# An antibody Fv against a Flavobacterium oxidoreductase

The starting design is an antibody Fv that sits across loops, strand residues and a short helical stretch of its target, a segment of an SDR family NAD(P)-dependent oxidoreductase from Flavobacterium. All structures here are computed, and every change in binding is a prediction rather than a measurement.

Target: MEKNTINTILITGGAGFIGSNLCEYFLSKGNKVVCLDNFATGHRHNLKDFIDHPNFLLIEGDIRNPADCEKAVQ

Starting design: VH: EVQLVESGGGLVQPGGSLRLSCAASGFSLNYSQIHWVRQSPGKGLEWVARIQPENDIKRYADSVKGRFTISADTSKNTAYLQMNSLRAEDTAIYYCSRPTWTNNGLEVYWGQGTLVTVSS VL: DIQMTQSPILLSASVGDRVTITCRASQDVSYNLAWYQQRTNGSPRLLIYSANNLQSGVPSRFSGSRSGTDFTLTISSLQPEDIADYYCQQYNFRLLTFGAGTKVEIK

Co-folded model of the target and the binder:
Amino acid sequence: MEKNTINTILITGGAGFIGSNLCEYFLSKGNKVVCLDNFATGHRHNLKDFIDHPNFLLIEGDIRNPADCEKAVQ
Amino acid sequence: EVQLVESGGGLVQPGGSLRLSCAASGFSLNYSQIHWVRQSPGKGLEWVARIQPENDIKRYADSVKGRFTISADTSKNTAYLQMNSLRAEDTAIYYCSRPTWTNNGLEVYWGQGTLVTVSS
Amino acid sequence: DIQMTQSPILLSASVGDRVTITCRASQDVSYNLAWYQQRTNGSPRLLIYSANNLQSGVPSRFSGSRSGTDFTLTISSLQPEDIADYYCQQYNFRLLTFGAGTKVEIK
């Protein structure tokens, strides 16, 4: 059995089409996933299947806002 | 140093209520997840509930759903488990725990536990 | 609901033996499985996370593996300090589940 590499993964724009699939993929590999999204183009329905996942954290915020970035990298 | 301290356990009659506290230090509850896990005498571990305050996520085991309520007061950095309609089978040591991902992988912190006894 | 079927319930072995504890998940939990050790009067201690990753400070005689929904914890050479209860736990779904536990003792 190959050893699985586990990290905390930050996905900016994680509520977008591509981003949400990345969130789900990394969650399926045992990673903690932090999604930072301001919902300008992202949609909450893209997260519905894994929002409850114990390793998932959504931070509603903007990458341009230092305070939101600080929350995301905690 | 990360620390969790449970309190509020005790002896209570069936049908009664208790509120457990999990005082946290060394980290902020706001972006964390806190679990309650119980262990009855001579039995194994049973996950009870979890809270993730940032996303307003509260989840419960079927055995306690409708009777227990998990909550957090982030200004006091404390999580709570309100236990209502207590039954003999709720007798257990109740732990709070906090999983956290670090550069060294997953670490899980546990309190010392608080005993709840439900007996006539 | 996800059920974790853990076996054996009781494992008696000699010092130096290779011992194996298994858990079977009722559904796919991917790699989201942990193994915990609990000694008498102690809080649980994480041994293995993400199915096969050894927690820092845990002796290298402990290892974990996954084959589909079947998970194993192996102690390559049982030591006296390994007398404890062992639990698997899945954390893939919104509701978490422990296995029923395995008591390991020295015969």

Numbering is sequential along each chain. The heavy chain lies along target Asp52 to Leu58 and reaches Lys71 and Gln74, with its Trp101 against target Ile6 and Lys32. In the light chain, CDR-L1 meets target Leu27 to Lys29, CDR-L2 covers the N-terminal residues, and CDR-L3 faces Asp52 to Asn55. Each mutant is built on, and compared with, the best design so far, called the current lead.

## CDR-L3 and the heavy-chain loops

The variant with light tyrosine 91 to methionine and light arginine 94 to alanine is predicted to bind more tightly than the start, and becomes the current lead. Tyr91 lay against target Asn55 and Arg94 against target Asp52, whereas their replacements only graze that loop. Less bulk may let the loop settle, but the contacts show no clear gain, and neither mutation can be credited alone.

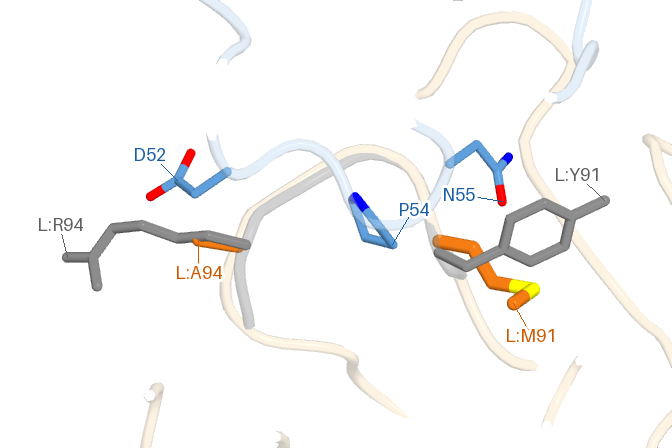
Light tyrosine 91 to methionine and arginine 94 to alanine beside target Asp52, Pro54 and Asn55, with old side chains gray, new ones orange and target residues blue. Only one of the repeated predictions is pictured each time, with dashes for its possible hydrogen bonds; the discussion ignores those that don't recur across predictions.

With heavy tyrosine 31 to phenylalanine, arginine 50 to tyrosine and glutamate 54 to serine, plus light phenylalanine 93 to glutamate, the modelled complex seems far more loosely bound and has no reliable pose. In the lead, Tyr31 rests on target Ile59, Lys71 and Gln74, Arg50 hydrogen-bonds to the backbone of target Asp52, and Glu54 lies on target Leu57 and Ile59. Light Phe93 only skims target Pro54. With so much disturbed together, the cause is unresolved.

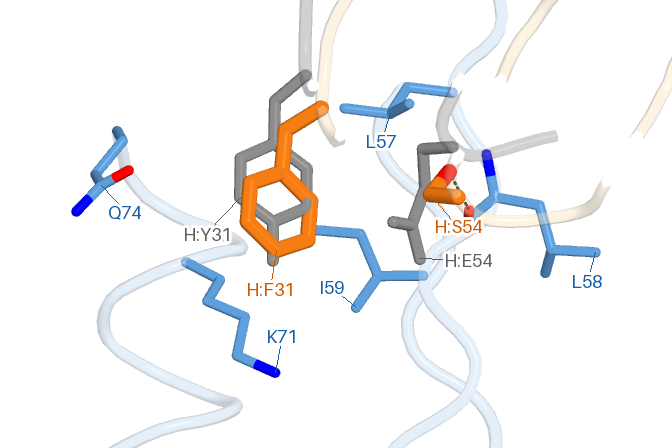
Heavy tyrosine 31 to phenylalanine and glutamate 54 to serine, with target Leu57, Leu58, Ile59, Lys71 and Gln74.

The mutant combining heavy glutamate 54 to glutamine and asparagine 103 to serine with light tyrosine 31 to glycine and methionine 91 to tyrosine is predicted to lose a great deal of affinity. It cannot be placed with confidence. Heavy Asn103 had no persistent contact and the two light residues only slight ones. Neutralizing Glu54, beside target Leu57 and Ile59, could matter, as could a more flexible CDR-L1 or the restored ring at light 91.

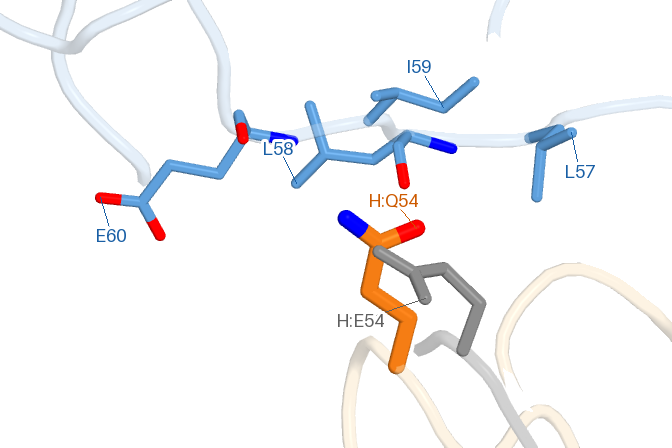
Heavy glutamate 54 to glutamine, with target Leu57, Leu58, Ile59 and Glu60.

Bearing heavy glutamine 52 to threonine with light tyrosine 49 to glycine, asparagine 92 to aspartate and phenylalanine 93 to tryptophan, the binder is expected to bind much less strongly, and its placement is uncertain. Gln52 lay against target Leu57, and the framework residue Tyr49 against target Ile6. Shortening both plausibly uncovers hydrophobic surface, though the new charge and larger ring near target Pro54 may contribute.

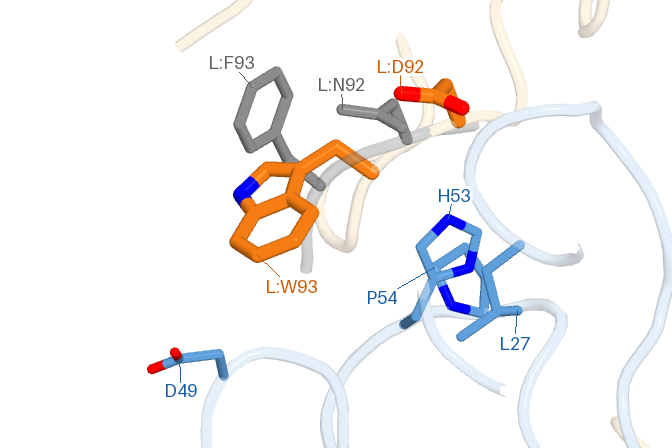
Light asparagine 92 to aspartate and phenylalanine 93 to tryptophan, with target Leu27, Asp49, His53 and Pro54.

The variant with heavy tryptophan 101 to leucine and light phenylalanine 93 to leucine is predicted to bind far less tightly, with no dependable pose. Trp101 covers target Ile6, Lys32 and Asn55 and hydrogen-bonds to the last of these. Leucine offers neither that broad face nor a side-chain donor, making it the likelier cause, since Phe93 hardly meets the target. The lead still carries only the mutations at light 91 and 94.

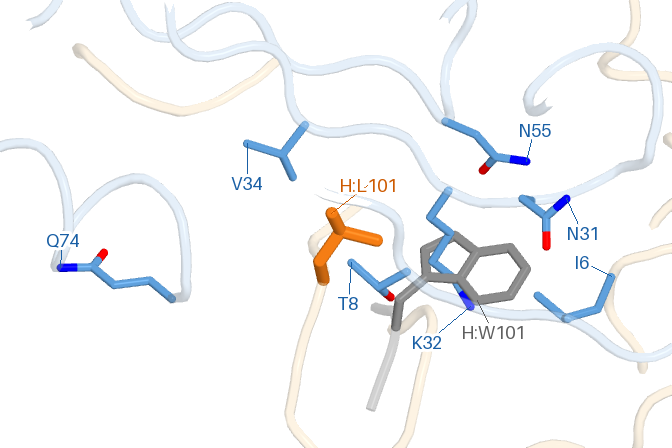
Heavy tryptophan 101 to leucine among target Ile6, Thr8, Asn31, Lys32, Val34, Asn55 and Gln74.

## Around CDR-L1 and CDR-L2

With light serine 30 to asparagine, the computed complex seems much more tightly bound, and this becomes the current lead. Both side chains rest on target Ser28, so the visible gains are next door. Light Tyr31 forms a backbone-to-backbone hydrogen bond with Ser28 and settles on target Lys29, while light Asn32 adds a hydrogen bond to target Asn55. Asparagine probably seats the whole loop better against the end of the helix.

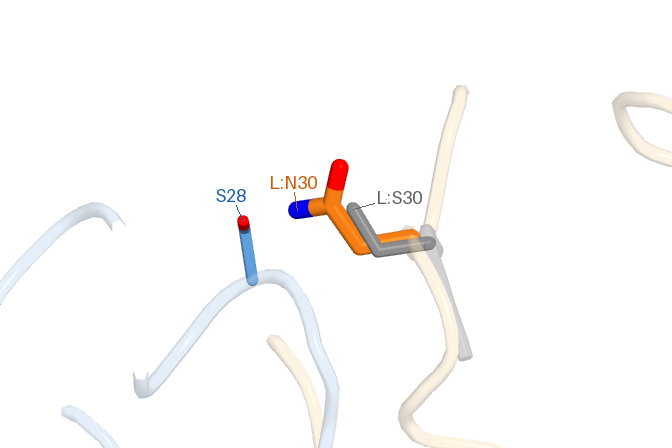
Light serine 30 to asparagine beside target Ser28.

The mutant with light asparagine 53 to methionine and phenylalanine 93 to serine is predicted to be roughly affinity-neutral, and is not kept. Asn53 lay on target Ile6, whereas methionine just brushes target Asn4. Serine, like the ring it replaces, only skims target Pro54. Heavy Tyr31 picks up target Gln74 and heavy Trp101 picks up target Asn7, perhaps in compensation. The ring at light 93 appears dispensable here.

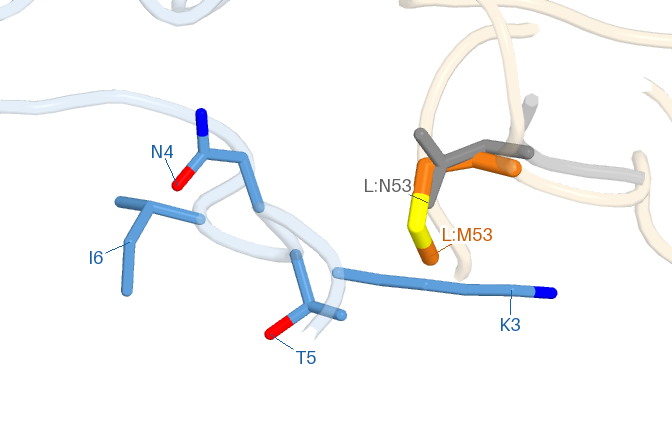
Light asparagine 53 to methionine, with target Lys3, Asn4, Thr5 and Ile6.

Bearing heavy arginine 50 to tryptophan and light serine 50 to leucine, the binder is expected to bind far less strongly and finds no convincing pose. Arg50 bonded to the backbone of target Asp52 and lay on Pro54. Light Ser50 fits against target Ile6 and Gly30, hydrogen-bonding to the glycine backbone. Leucine lacks the hydroxyl and may crowd that spot, although this pair cannot separate the two effects.

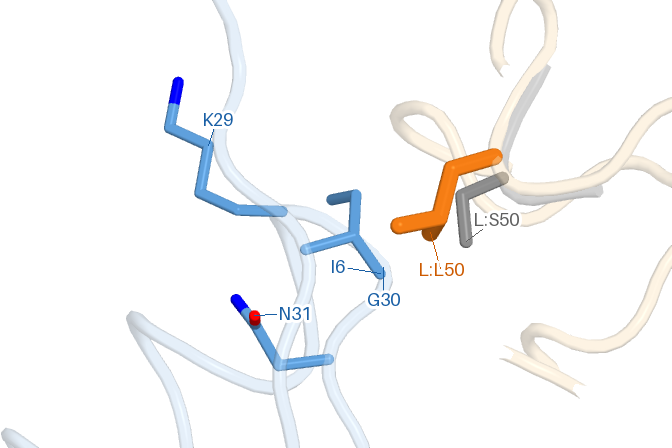
Light serine 50 to leucine, laid onto the earlier design's pose, with target Ile6, Lys29, Gly30 and Asn31.

The variant with light tyrosine 31 to serine and asparagine 32 to glycine is predicted to bind much less tightly, and its position is ill defined. Asn32 hydrogen-bonds to the backbone of target Leu27 and to His53 and Asn55, bridging two parts of the target. Glycine has no amide side chain for this, and serine cannot cover target Lys29 as tyrosine does. Either loss could unseat the loop.

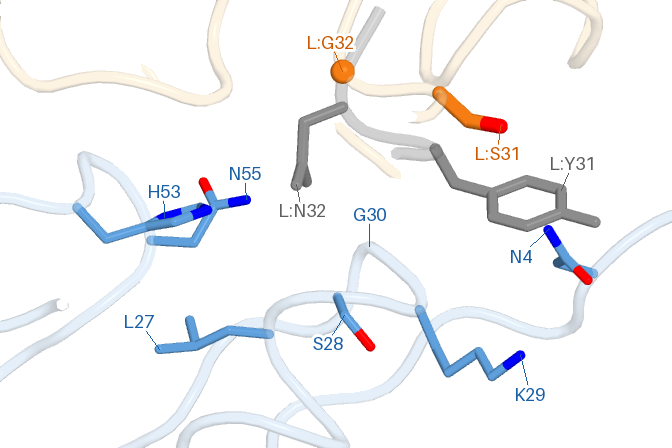
Light tyrosine 31 to serine and asparagine 32 to glycine, with target Asn4, Leu27, Ser28, Lys29, Gly30, His53 and Asn55.

With light asparagine 30 to glycine, the modelled complex seems more loosely bound. Contact with target Ser28 dwindles, and a new hydrogen bond from light Asn92 to target His53 does not make up the difference. Asparagine, which stays, thus outperforms both glycine and serine, suggesting that a larger side chain helps steady this loop.

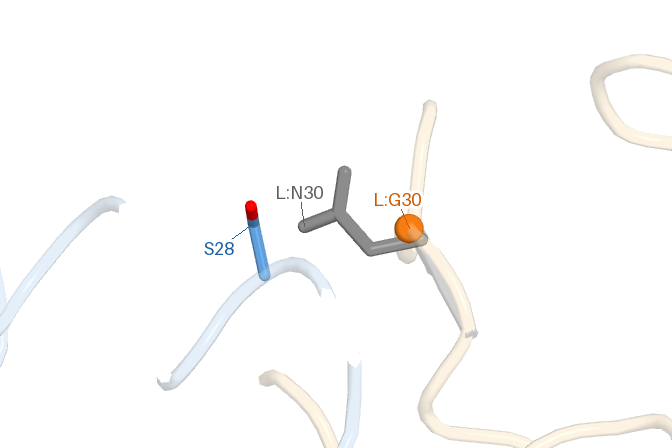
Light asparagine 30 to glycine beside target Ser28.

## CDR-H2 and its neighbours along the 51–59 stretch

The heavy isoleucine 57 to glutamine mutant is predicted to be affinity-reducing. Isoleucine only grazes target Ile51 and Asp52, and glutamine actually gains a hydrogen bond to the Ile51 backbone. However, heavy Tyr31 loses target Ile59 and Lys71, and heavy Glu54 also leaves Ile59. The new bond seems to come at the price of shifting the heavy chain.

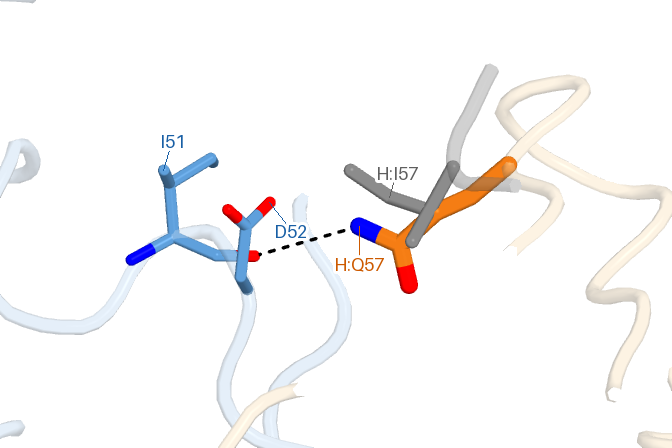
Heavy isoleucine 57 to glutamine, with target Ile51 and Asp52.

Bearing heavy asparagine 55 to serine, the binder is expected to bind less strongly. Asparagine lies against target Leu58 and hydrogen-bonds to its backbone, while serine, apparently too short, keeps only glancing contact with Leu57 and Leu58. Heavy Tyr31 and Glu54 again lose target Ile59, so the amide probably anchors its neighbours too.

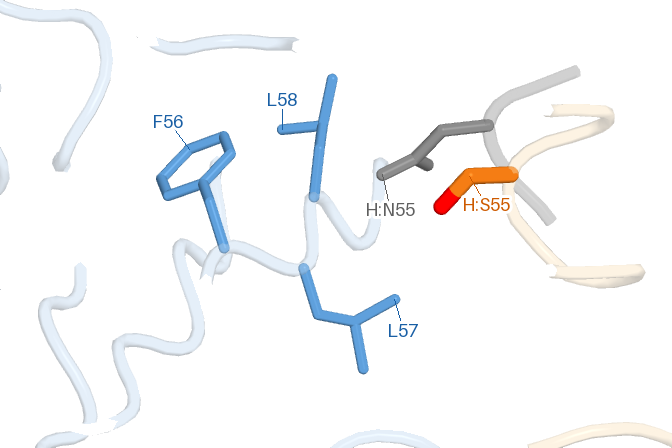
Heavy asparagine 55 to serine, with target Phe56, Leu57 and Leu58.

The variant with heavy arginine 59 to valine and light asparagine 30 to aspartate, alanine 94 to proline and leucine 96 to alanine is predicted to bind less tightly. Asp30 and Pro94 keep their predecessors' contacts with target Ser28 and Asp52, respectively. Valine, though, gives up the salt bridge to Asp52, and Ala96 no longer reaches target Pro54. These losses are the likeliest explanation, and the lead is unchanged.

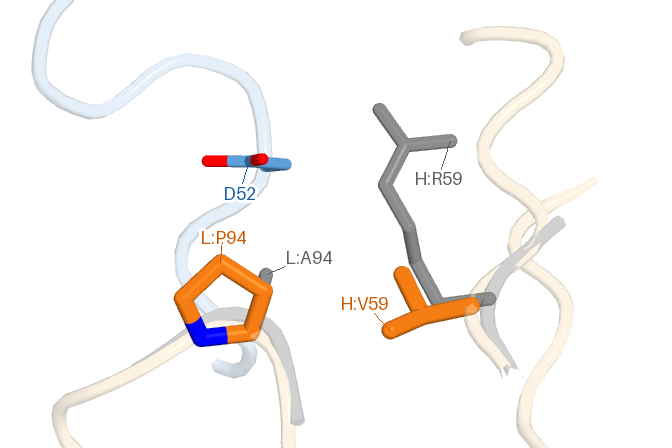
Light alanine 94 to proline and heavy arginine 59 to valine around target Asp52.

With heavy tyrosine 31 to serine and arginine 50 to tryptophan, plus light asparagine 53 to methionine and leucine 95 to threonine, the computed complex seems more tightly bound, and all four mutations enter the current lead. Trp50 trades a hydrogen bond for broad contact with target Asp52, His53 and Pro54. Met53 now lies on target Asn4 and Ile6, while light 95 remains without lasting contact. Ser31 relinquishes target Ile59 and Lys71, and heavy Glu54 leaves Ile59 and forms a salt bridge with Lys71, perhaps using the vacated room. Heavy Gln52 gains a hydrogen bond to the backbone of target Phe56 and rests on Leu57.

No single mutation can claim the gain. Still, tryptophan is evidently tolerated at heavy 50, which casts suspicion on light Leu50 in the earlier pairing.

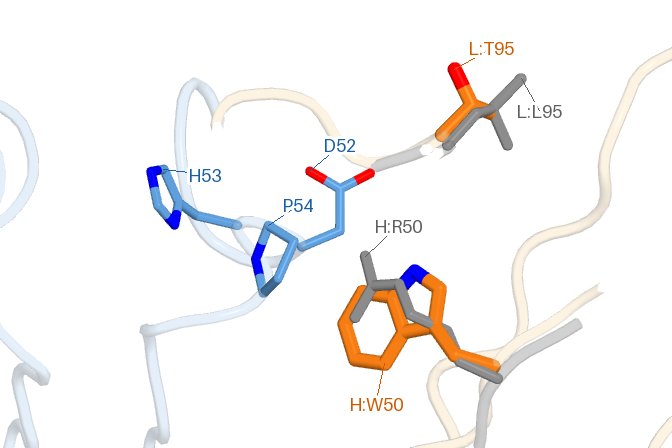
Heavy arginine 50 to tryptophan and light leucine 95 to threonine, with target Asp52, His53 and Pro54.

The mutant combining heavy serine 31 to tyrosine and isoleucine 57 to aspartate with light asparagine 92 to valine and phenylalanine 93 to tyrosine is predicted to lose much of its affinity, and no trustworthy pose emerges. Ile57 now lies against target Ile51 and Asp52, where aspartate would bring like charges together. That is a reasonable suspect, since the other three positions touch the target only lightly and earlier leads tolerated heavy Tyr31, but it is not isolated.

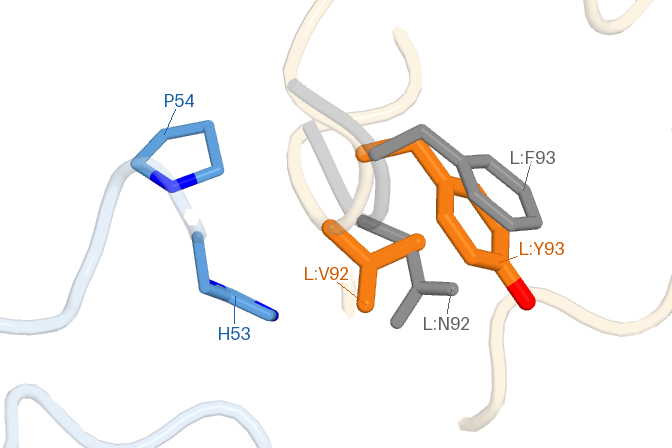
Light asparagine 92 to valine and phenylalanine 93 to tyrosine, laid onto the earlier design's pose, with target His53 and Pro54.

## The interface as a whole

The best design carries heavy Ser31 and Trp50 with light Asn30, Met53, Met91, Ala94 and Thr95. It is predicted to bind far better than the start, with moderate confidence in the modelled interface.

Final design: VH: EVQLVESGGGLVQPGGSLRLSCAASGFSLNSSQIHWVRQSPGKGLEWVAWIQPENDIKRYADSVKGRFTISADTSKNTAYLQMNSLRAEDTAIYYCSRPTWTNNGLEVYWGQGTLVTVSS VL: DIQMTQSPILLSASVGDRVTITCRASQDVNYNLAWYQQRTNGSPRLLIYSANMLQSGVPSRFSGSRSGTDFTLTISSLQPEDIADYYCQQMNFATLTFGAGTKVEIK

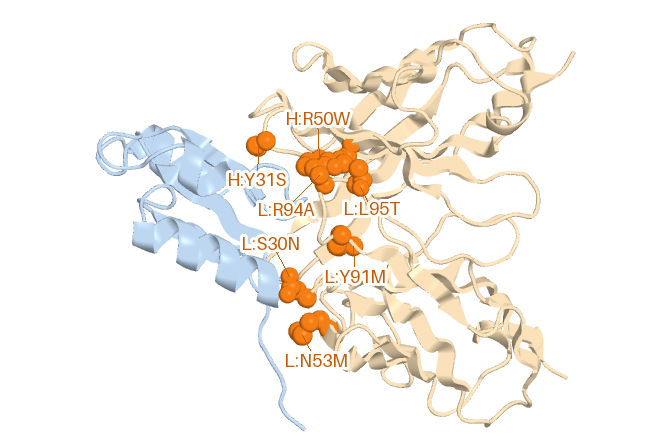
The whole final complex, with the target pale blue, the binder pale orange and side chains that differ from the start as orange spheres.

The predictions favor a binder that surrounds target Pro54 and reaches exposed backbone with amide side chains. Single mutations give the clearest support to asparagine at light 30, against target Ser28, asparagine at heavy 55, bonding to target Leu58, and isoleucine at heavy 57. Heavy Gln33, heavy Gln52 and light Asn32 extend the hydrogen bonding.

Evidence from combined mutations, which is less certain, favors broad or nonpolar side chains at heavy Trp50 and light Met91 and Leu96 around target Pro54, and at heavy Trp101 and light Tyr49 over target Ile6. It also favors a small polar residue at light 50, a ring at light 31 over target Lys29, and opposite charges, with heavy Arg59 facing target Asp52 and heavy Glu54 facing target Lys71.

The changes to avoid, on these predictions, are trimming the CDR-L1 side chains or heavy Asn55, adding bulk beside target Gly30, and putting a polar or acidic residue at heavy 57, where even an extra hydrogen bond comes with lost packing elsewhere.